# Mutating a minibinder against a gamma-butyrobetaine hydroxylase-like domain

The surface covered by this binder includes an exposed β-strand edge lined with basic side chains, a neighboring patch of isoleucine, aspartate and proline, and loops near the N-terminus. It belongs to a gamma-butyrobetaine hydroxylase-like N-terminal domain-containing protein from Shewanellaceae. The binder has 94 residues and is mostly helical, with a short strand near its C-terminus.

Target sequence: MTQDNNTPNVSALKLKRKSRQLEVTFDNGEIHQLSCEMLRVYSPSAEVHGHGNPVLVTHKKNVNITAIDPVGNYAVKITFDDGHNTGLFSWKVLHDLATHQVDLWEKYLARLRAAKASREPLIDMTVKYHK

Starting binder: DEPVDRQARFYGSRRKFAAIMRAARNDPRYRRLNRRLKRAAAAGDRRRAARLQRRVHRRLIRVAREAGQSQRKAELAADYIMLLEMLEFEPDSQ

Here is the predicted structure of the unmutated complex.
Amino acid sequence: MTQDNNTPNVSALKLKRKSRQLEVTFDNGEIHQLSCEMLRVYSPSAEVHGHGNPVLVTHKKNVNITAIDPVGNYAVKITFDDGHNTGLFSWKVLHDLATHQVDLWEKYLARLRAAKASREPLIDMTVKYHK
Amino acid sequence: DEPVDRQARFYGSRRKFAAIMRAARNDPRYRRLNRRLKRAAAAGDRRRAARLQRRVHRRLIRVAREAGQSQRKAELAADYIMLLEMLEFEPDSQ
Repeated sequence: MTQDNNTPNVSALKLKRKSRQLEVTFDNGEIHQLSCEMLRVYSPSAEVHGHGNPVLVTHKKNVNITAIDPVGNYAVKITFDDGHNTGLFSWKVLHDLATHQVDLWEKYLARLRAAKASREPLIDMTVKYHK
Repeated sequence: DEPVDRQARFYGSRRKFAAIMRAARNDPRYRRLNRRLKRAAAAGDRRRAARLQRRVHRRLIRVAREAGQSQRKAELAADYIMLLEMLEFEPDSQ
């Protein structure tokens, strides 16, 4: 048996665009909600990991998913509306995020506080100016 | 604009991809295999589901090849069809 056989496989994905949630159903019956922001913040890409110095992702509270593409039958590539598309989310990554999301979210918020950074979207000045 | 439209564009033709999707959904062997796959996944029978995934994938490749696609394009179509069968889009409506 391979090591990956202990990780449940994704059997369904439901993208909830208005709430910005990805519902992930696993073949062991688990159903989890992962926010698009959570997925963006913890995207497993070289750009987020910064080659050993993880980049603090900010201003992504309202990010949404615009595409999901297959990578074999063990992962998906998720494209976000900010253009980020280099994260390959394996079934193991999705399951790890889903099962540890409370702790991971608390750690993310602590990093934001330490950096005096914000989750709020960067406001397009033309939108405010033309209101 | 739509995730389906983006996937069809990535495949290289929205019209061709839609035709392959229709052929697959009308293919009795694909339909039987896909139902069995969904049942195995729902039952948590991961080994059976993995075997059925391979059979579904091979069947979809054959459907796309019979529609005139190269092996590479047929494999891409099969991957996208399998993803679309598990993927659902929904607004947060109550």

All complexes described here are computed models, so every outcome is a prediction rather than a measurement. Mutations are always in the binder, and each mutant is made from and compared with the current lead, the best design so far.

## P91→V

P91, in the binder's tail, rests against target K18. With valine there, the mutant ranks lower than the starting design and cannot be placed reliably on the target. A β-branched, nonpolar residue may suit this loop poorly. Proline stays.

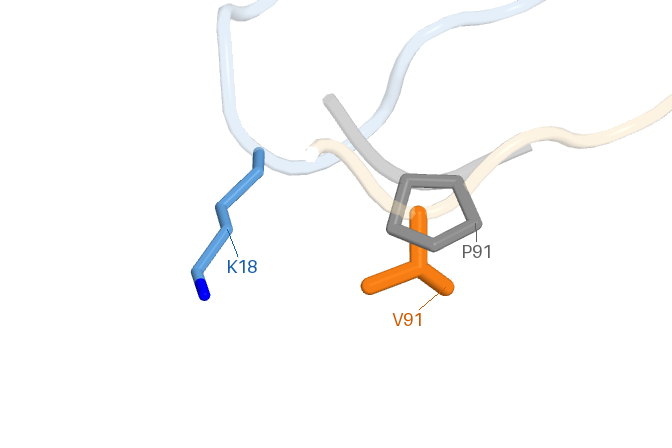
P91→V near target K18, with the old side chain in gray, the new one in orange and the target in blue. Here and below, any dashes link polar atoms that lie close in one sampled model; the text follows the consensus of the predictions, so the two can differ.

## A50→K and M86→I

Binder A50, in helix 4, has no steady contact, while M86, ending helix 5, touches target A12 and forms a backbone hydrogen bond with target L13. The pair comes out ahead in the prediction and becomes the current lead.

K50 reaches the backbone of target N5, and I86 keeps the backbone bond while leaning on target S11. Binder R46 gains a hydrogen bond to the target's N6 backbone but loses its salt bridge to D27. Lysine's reach could explain the gain, though neither mutation is isolated here.

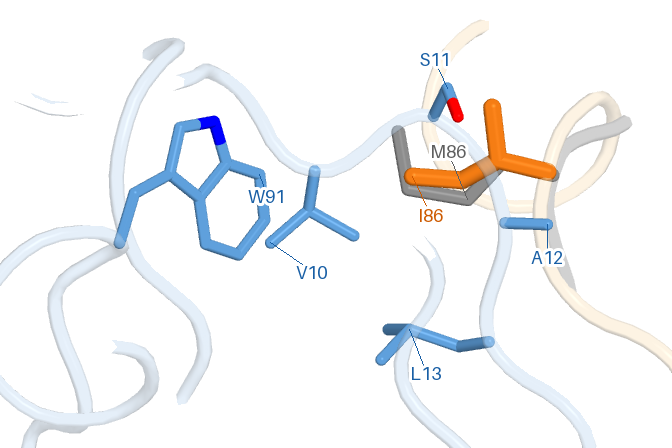
M86→I beside target S11, A12, L13 and W91.

## D79→Q and E88→K

D79, in binder helix 5, lies against target P70. E88, in the binder's strand, pairs with the backbone of target L13 and L15 and touches K14. The mutant ranks about level with the current lead and is set aside. Q79 adds contact with target G72, and K88 keeps the strand pairing, suggesting that position 88 works mainly through its backbone.

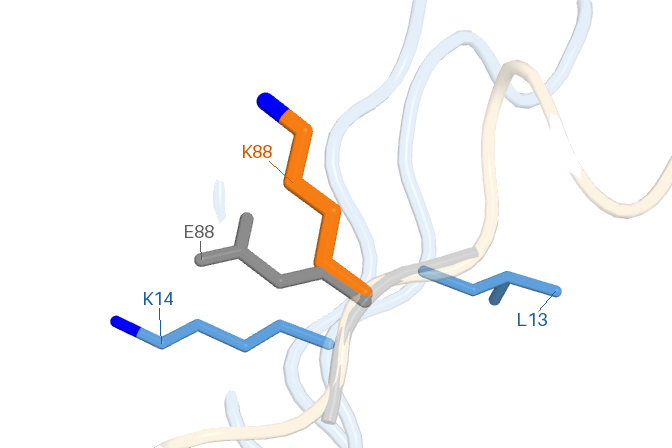
E88→K next to target L13 and K14.

## A49→R and L83→M

Binder A49 has no steady partner, whereas L83, in helix 5, nestles among target I68, D69, P70 and V76. This mutant is a far poorer predicted binder and is dropped. Its placement is uncertain: methionine may fit the patch badly, or arginine may crowd the interface at helix 4.

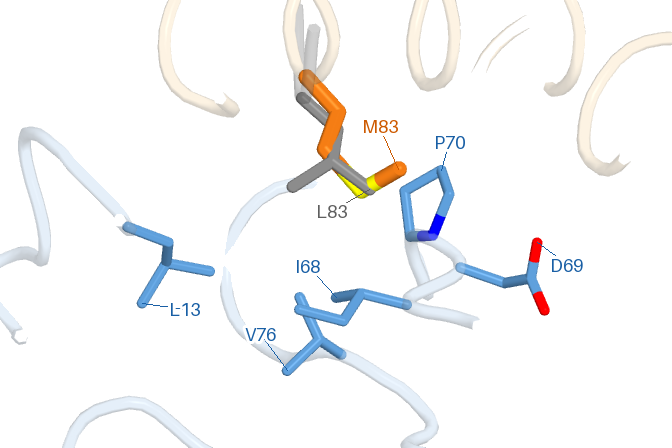
L83→M among target I68, D69, P70 and V76.

## R46→G

R46, in binder helix 4, hydrogen-bonds to the backbone of target N6 and touches P8 and D27. Glycine ranks higher and is carried forward. G46 only grazes target D27, so the contacts do not explain the improvement.

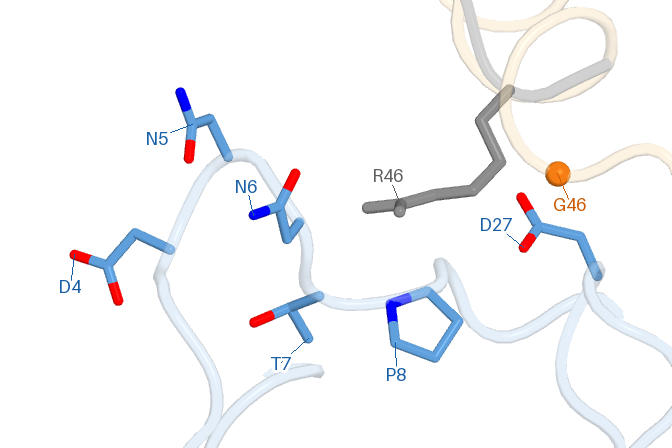
R46→G near target N6, P8 and D27.

## I86→M

Binder I86 touches target S11 and bonds to the L13 backbone. Restoring methionine leaves the prediction essentially unchanged, so isoleucine stays. M86 keeps the bond and leans on target L13, while binder L87 loses contact with target I68, perhaps an even trade.

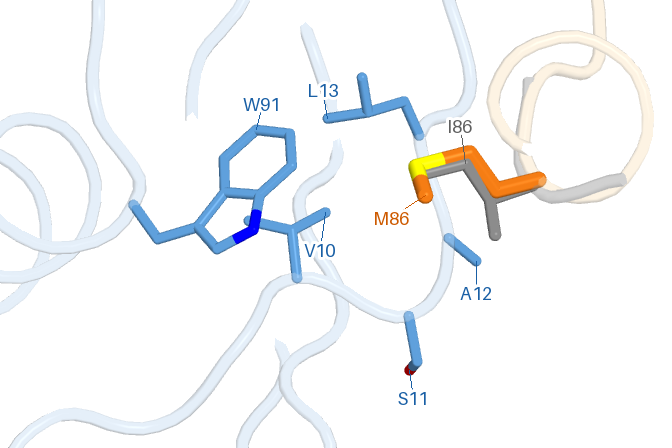
I86→M with target S11, L13 and W91.

## G44→Q and K50→H

Binder G44, in a loop, skims target D27, N28 and G29. K50 hydrogen-bonds to the backbone of target N5 and T7 and lies along P8 and N9. The mutant comes out behind in the prediction and is not kept.

Q44 meets target N28 and G29, and H50 touches target N9 and Y74 but makes neither backbone bond. Histidine may be too short to replace lysine, although losing the loop's glycine could also cost something.

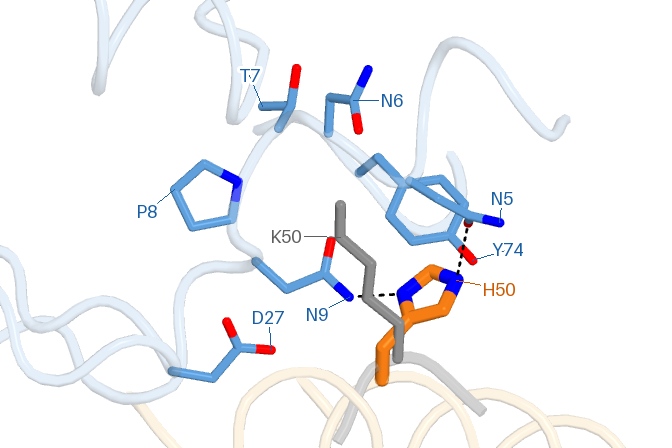
K50→H near target N5, T7, N9 and Y74.

## E88→M and E90→R

Both binder glutamates pair with the target strand's backbone and touch its K14, with which E90 also forms a salt bridge. By the model, the mutant is much less likely to bind, and it is discarded. No dependable arrangement emerges. Since position 88 accepts lysine in an earlier mutant, suspicion falls on R90, which would put a positive charge beside target K14, but the two effects are not separated.

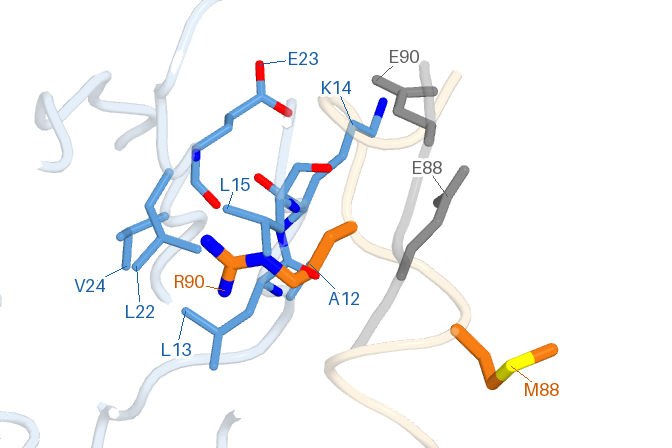
E88→M and E90→R, laid onto the earlier design's pose, beside target L13, K14 and L15.

## F89→V

F89, in the binder's strand, lies against target L15 and R17. Valine is predicted to stabilize the complex and joins the current lead. V89 keeps both partners, although binder D92 loses contact with target K18. Valine favors β-strands, so it may steady the pairing while still covering the target's leucine.

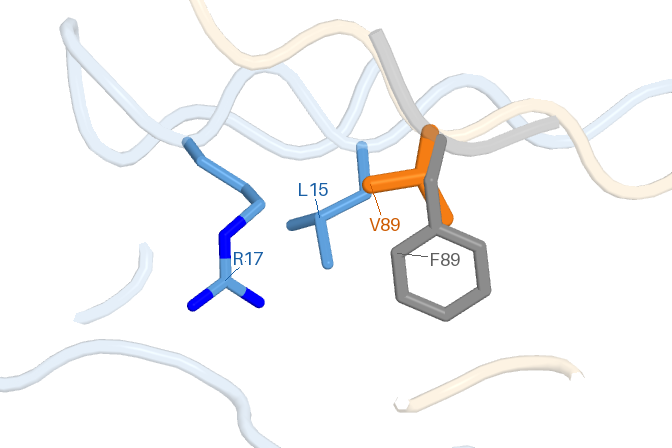
F89→V against target L15 and R17.

## F10→R

F10, in binder helix 1, only brushes target D69. Arginine ranks about the same, and phenylalanine remains. R10 forms a salt bridge with target D69 but also approaches target K77, so attraction and repulsion may cancel.

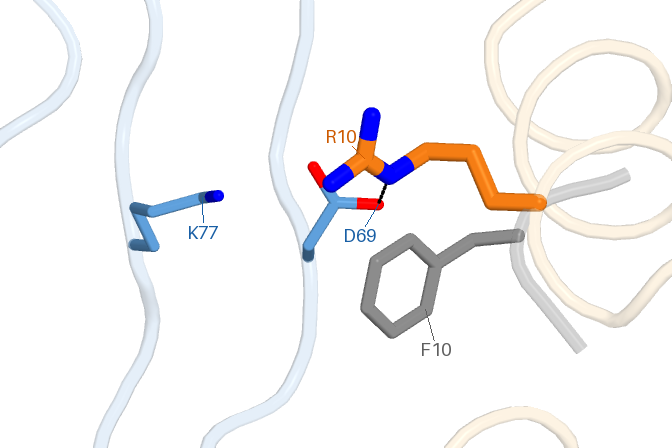
F10→R near target D69 and K77.

## K50→H and I86→H

Binder K50 bonds to the backbone of target T7 and touches N9, while I86 meets target S11 and the L13 backbone. The double histidine mutant ranks far lower and is rejected. The model finds no convincing placement for it. Both mutants containing H50 fall behind, but a polar ring at the entrance to the binder's strand may add its own penalty.

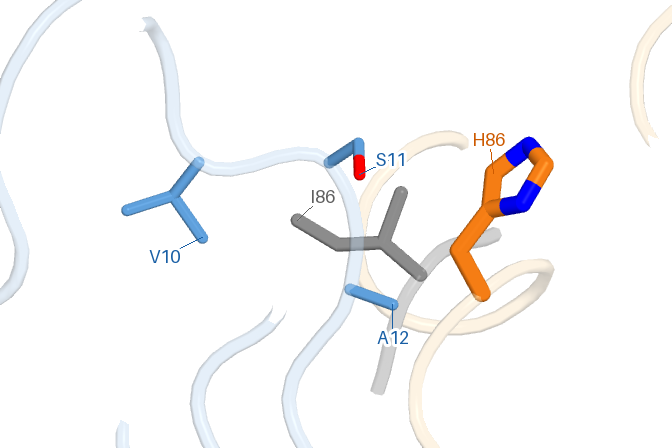
I86→H beside target V10, S11 and A12.

## L83→K

Binder L83 sits against target I68, D69 and P70. Lysine is predicted to destabilize the complex severely, so leucine stays. The mutant has no well-defined position on the target. A likely reason is the cost of burying a charged amino group against a largely nonpolar patch.

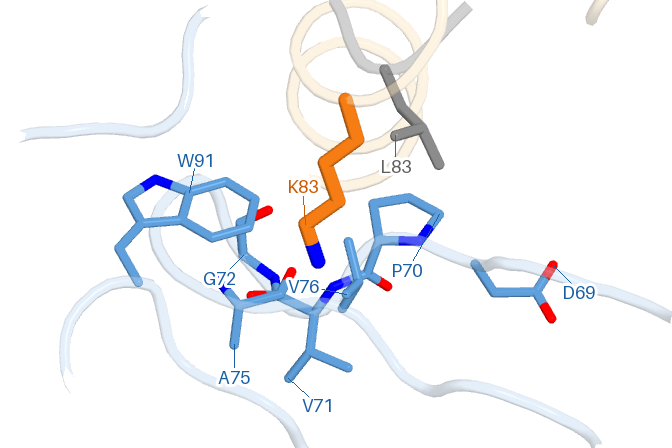
L83→K, superimposed on the earlier design's pose, near target D69, P70, V76 and W91.

## Y80→D

Y80, in binder helix 5, hydrogen-bonds to target D69 and rests on P70. Aspartate comes out far behind in the prediction and is not adopted. D80 hardly reaches target P70, and binder Q7 loses its bond to the backbone of target I68. The lost tyrosine contacts could matter, as could repulsion from target D69; this mutant alone cannot distinguish them.

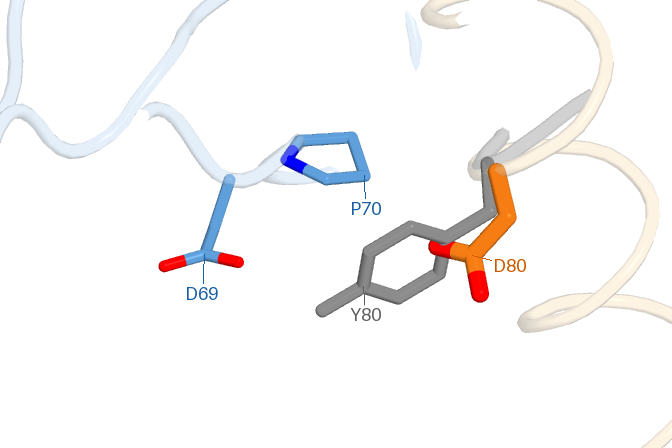
Y80→D facing target D69 and P70.

## Q53→V and Y80→L

Q53, in binder helix 4, hydrogen-bonds to target N9, and Y80 engages target D69 and P70. The mutant is about as good a predicted binder as the current lead, which stands.

Both hydrogen bonds disappear, but V53 touches target Y74 and L80 stays against target P70. Among other new contacts, binder R6 forms a salt bridge with target D69. Tyrosine thus appears replaceable, which points toward charge as aspartate's problem.

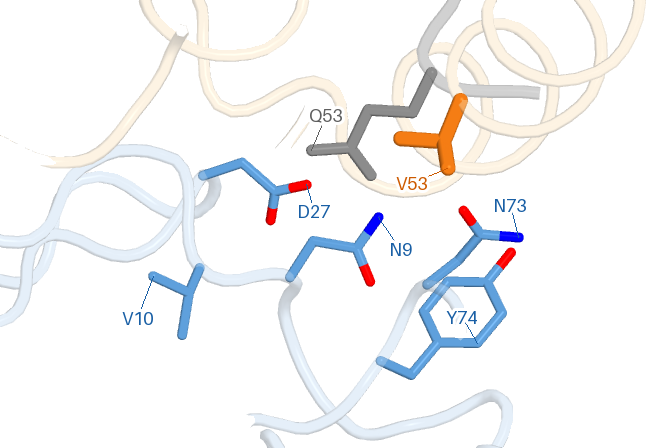
Q53→V near target N9, N73 and Y74.

## I86→M alongside V89

Binder I86 still touches target S11 and bonds to the L13 backbone, but the current lead now contains V89. This time methionine ranks higher and is kept. M86 preserves the bond and contacts target V10, S11 and W91, so its flexible side chain may fill this corner better. The same mutation is neutral alongside F89, suggesting that its value depends on the nearby strand.

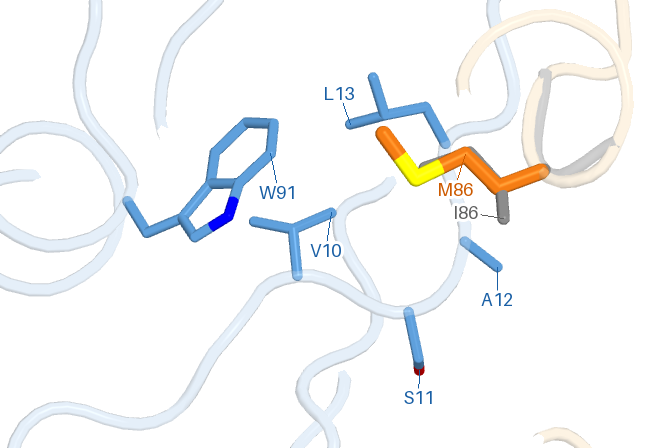
I86→M among target V10, S11, L13 and W91.

## Y80→S

Binder Y80 again starts with a hydrogen bond to target D69 and contact with P70. Serine makes a far better predicted binder, which becomes the current lead.

S80 itself scarcely meets target P70. However, binder Q7 gains a hydrogen bond to target D69, binder F10 settles on target P70, and binder H57 reaches target N73. A small, uncharged residue probably lets the surrounding helices approach without the repulsion that aspartate would bring.

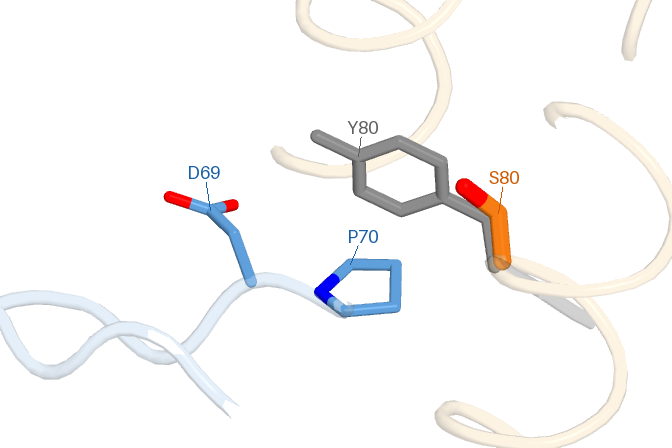
Y80→S beside target D69 and P70.

## A40→H

A40, in binder helix 3, makes only glancing contact with target D27. Histidine neither raises nor lowers the ranking appreciably, and alanine stays. H40 is similarly detached, as expected at the rim of an interface.

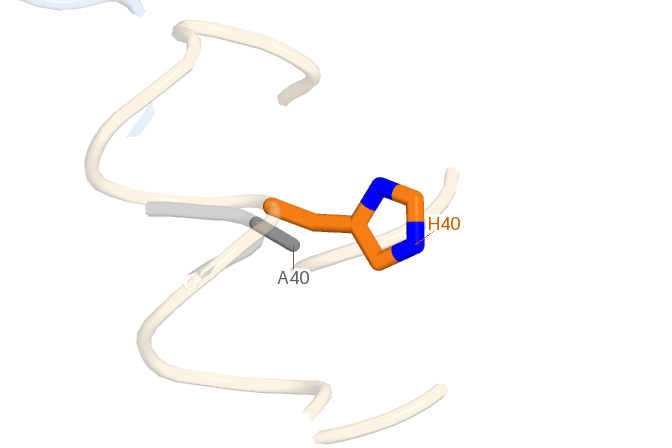
A40→H, with no target residue close enough to be drawn.

## Q53→F and L83→V

Binder Q53 bonds to target N9, and L83 covers target I68, D69 and P70. By the model, this mutant is less likely to bind, so it is dropped.

F53 trades the bond for contact with target N73, V83 retains only target P70, and binder K50 loses its bond to target T7. Valine looks too short to span the patch, though phenylalanine may share the blame.

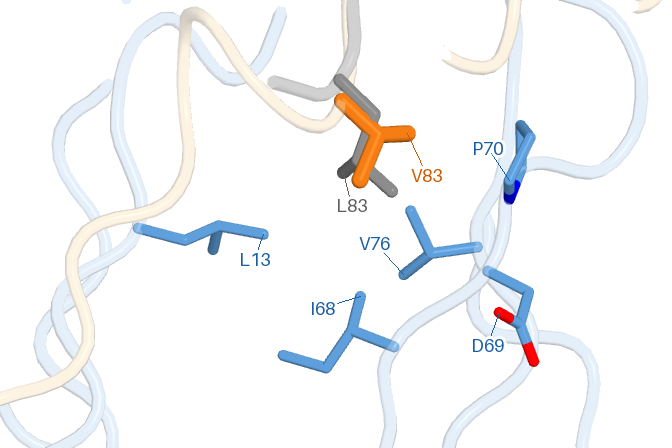
L83→V near target I68, D69 and P70.

## F10→Y and P91→D

Binder F10 now lies on target D69 and P70, while P91 only skims target K18. The prediction is close to a tie, and the current lead stands.

Y10 adds a hydrogen bond to the backbone of target P70, and D91 forms a salt bridge with target R17 and touches K18. Aspartate plausibly suits this basic loop better than valine, but the new polar contacts may merely repay the cost of displacing water.

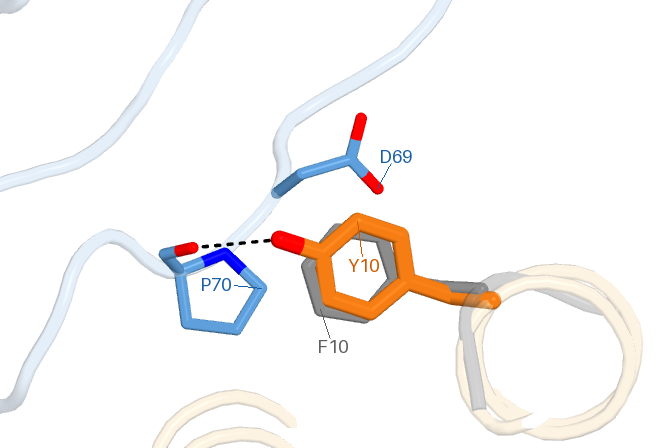
F10→Y against target D69 and P70.

## The resulting design

The best design overall is the one produced by Y80→S. It carries R46→G, A50→K, Y80→S and F89→V, with position 86 back at methionine, and ranks far higher than the start, with a confidently modeled interface.

Final binder: DEPVDRQARFYGSRRKFAAIMRAARNDPRYRRLNRRLKRAAAAGDGRRAKRLQRRVHRRLIRVAREAGQSQRKAELAADSIMLLEMLEVEPDSQ

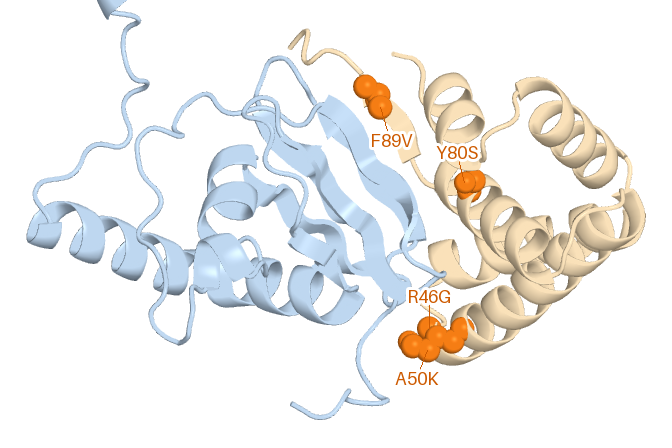
The whole final complex, with the target in pale blue, the binder in pale orange and side chains that differ from the start as orange spheres.

## What this target wants from a binder

The predictions favor backbone pairing between binder residues 86 to 90 and the target's strand edge at L13 and L15. Within that stretch, they favor nonpolar L87 against target L13 and I68, valine over phenylalanine at 89 and, once V89 is present, methionine at 86 reaching target W91. Position 88 appears tolerant of charge, whereas an acid at 90 complements target K14 and seems worth keeping.

At the target's I68–P70 patch, the models favor leucine at binder position 83 and a small, neutral serine at 80, with binder R6, Q7 and F10 engaging target D69 and P70. Near the target's N-terminus, they favor glycine at binder position 46 and, less certainly, a long hydrogen-bond donor such as lysine at 50.

The clearest things to avoid in the binder are lysine at 83, aspartate at 80 and valine at 91. Methionine or valine at 83, histidine at 50 or 86, and arginine at 90 are also suspect, though each appears only in double mutants. Extra contacts alone do not reliably improve predicted binding, and at positions 46, 80 and 89 the predictions prefer a smaller residue than the starting one.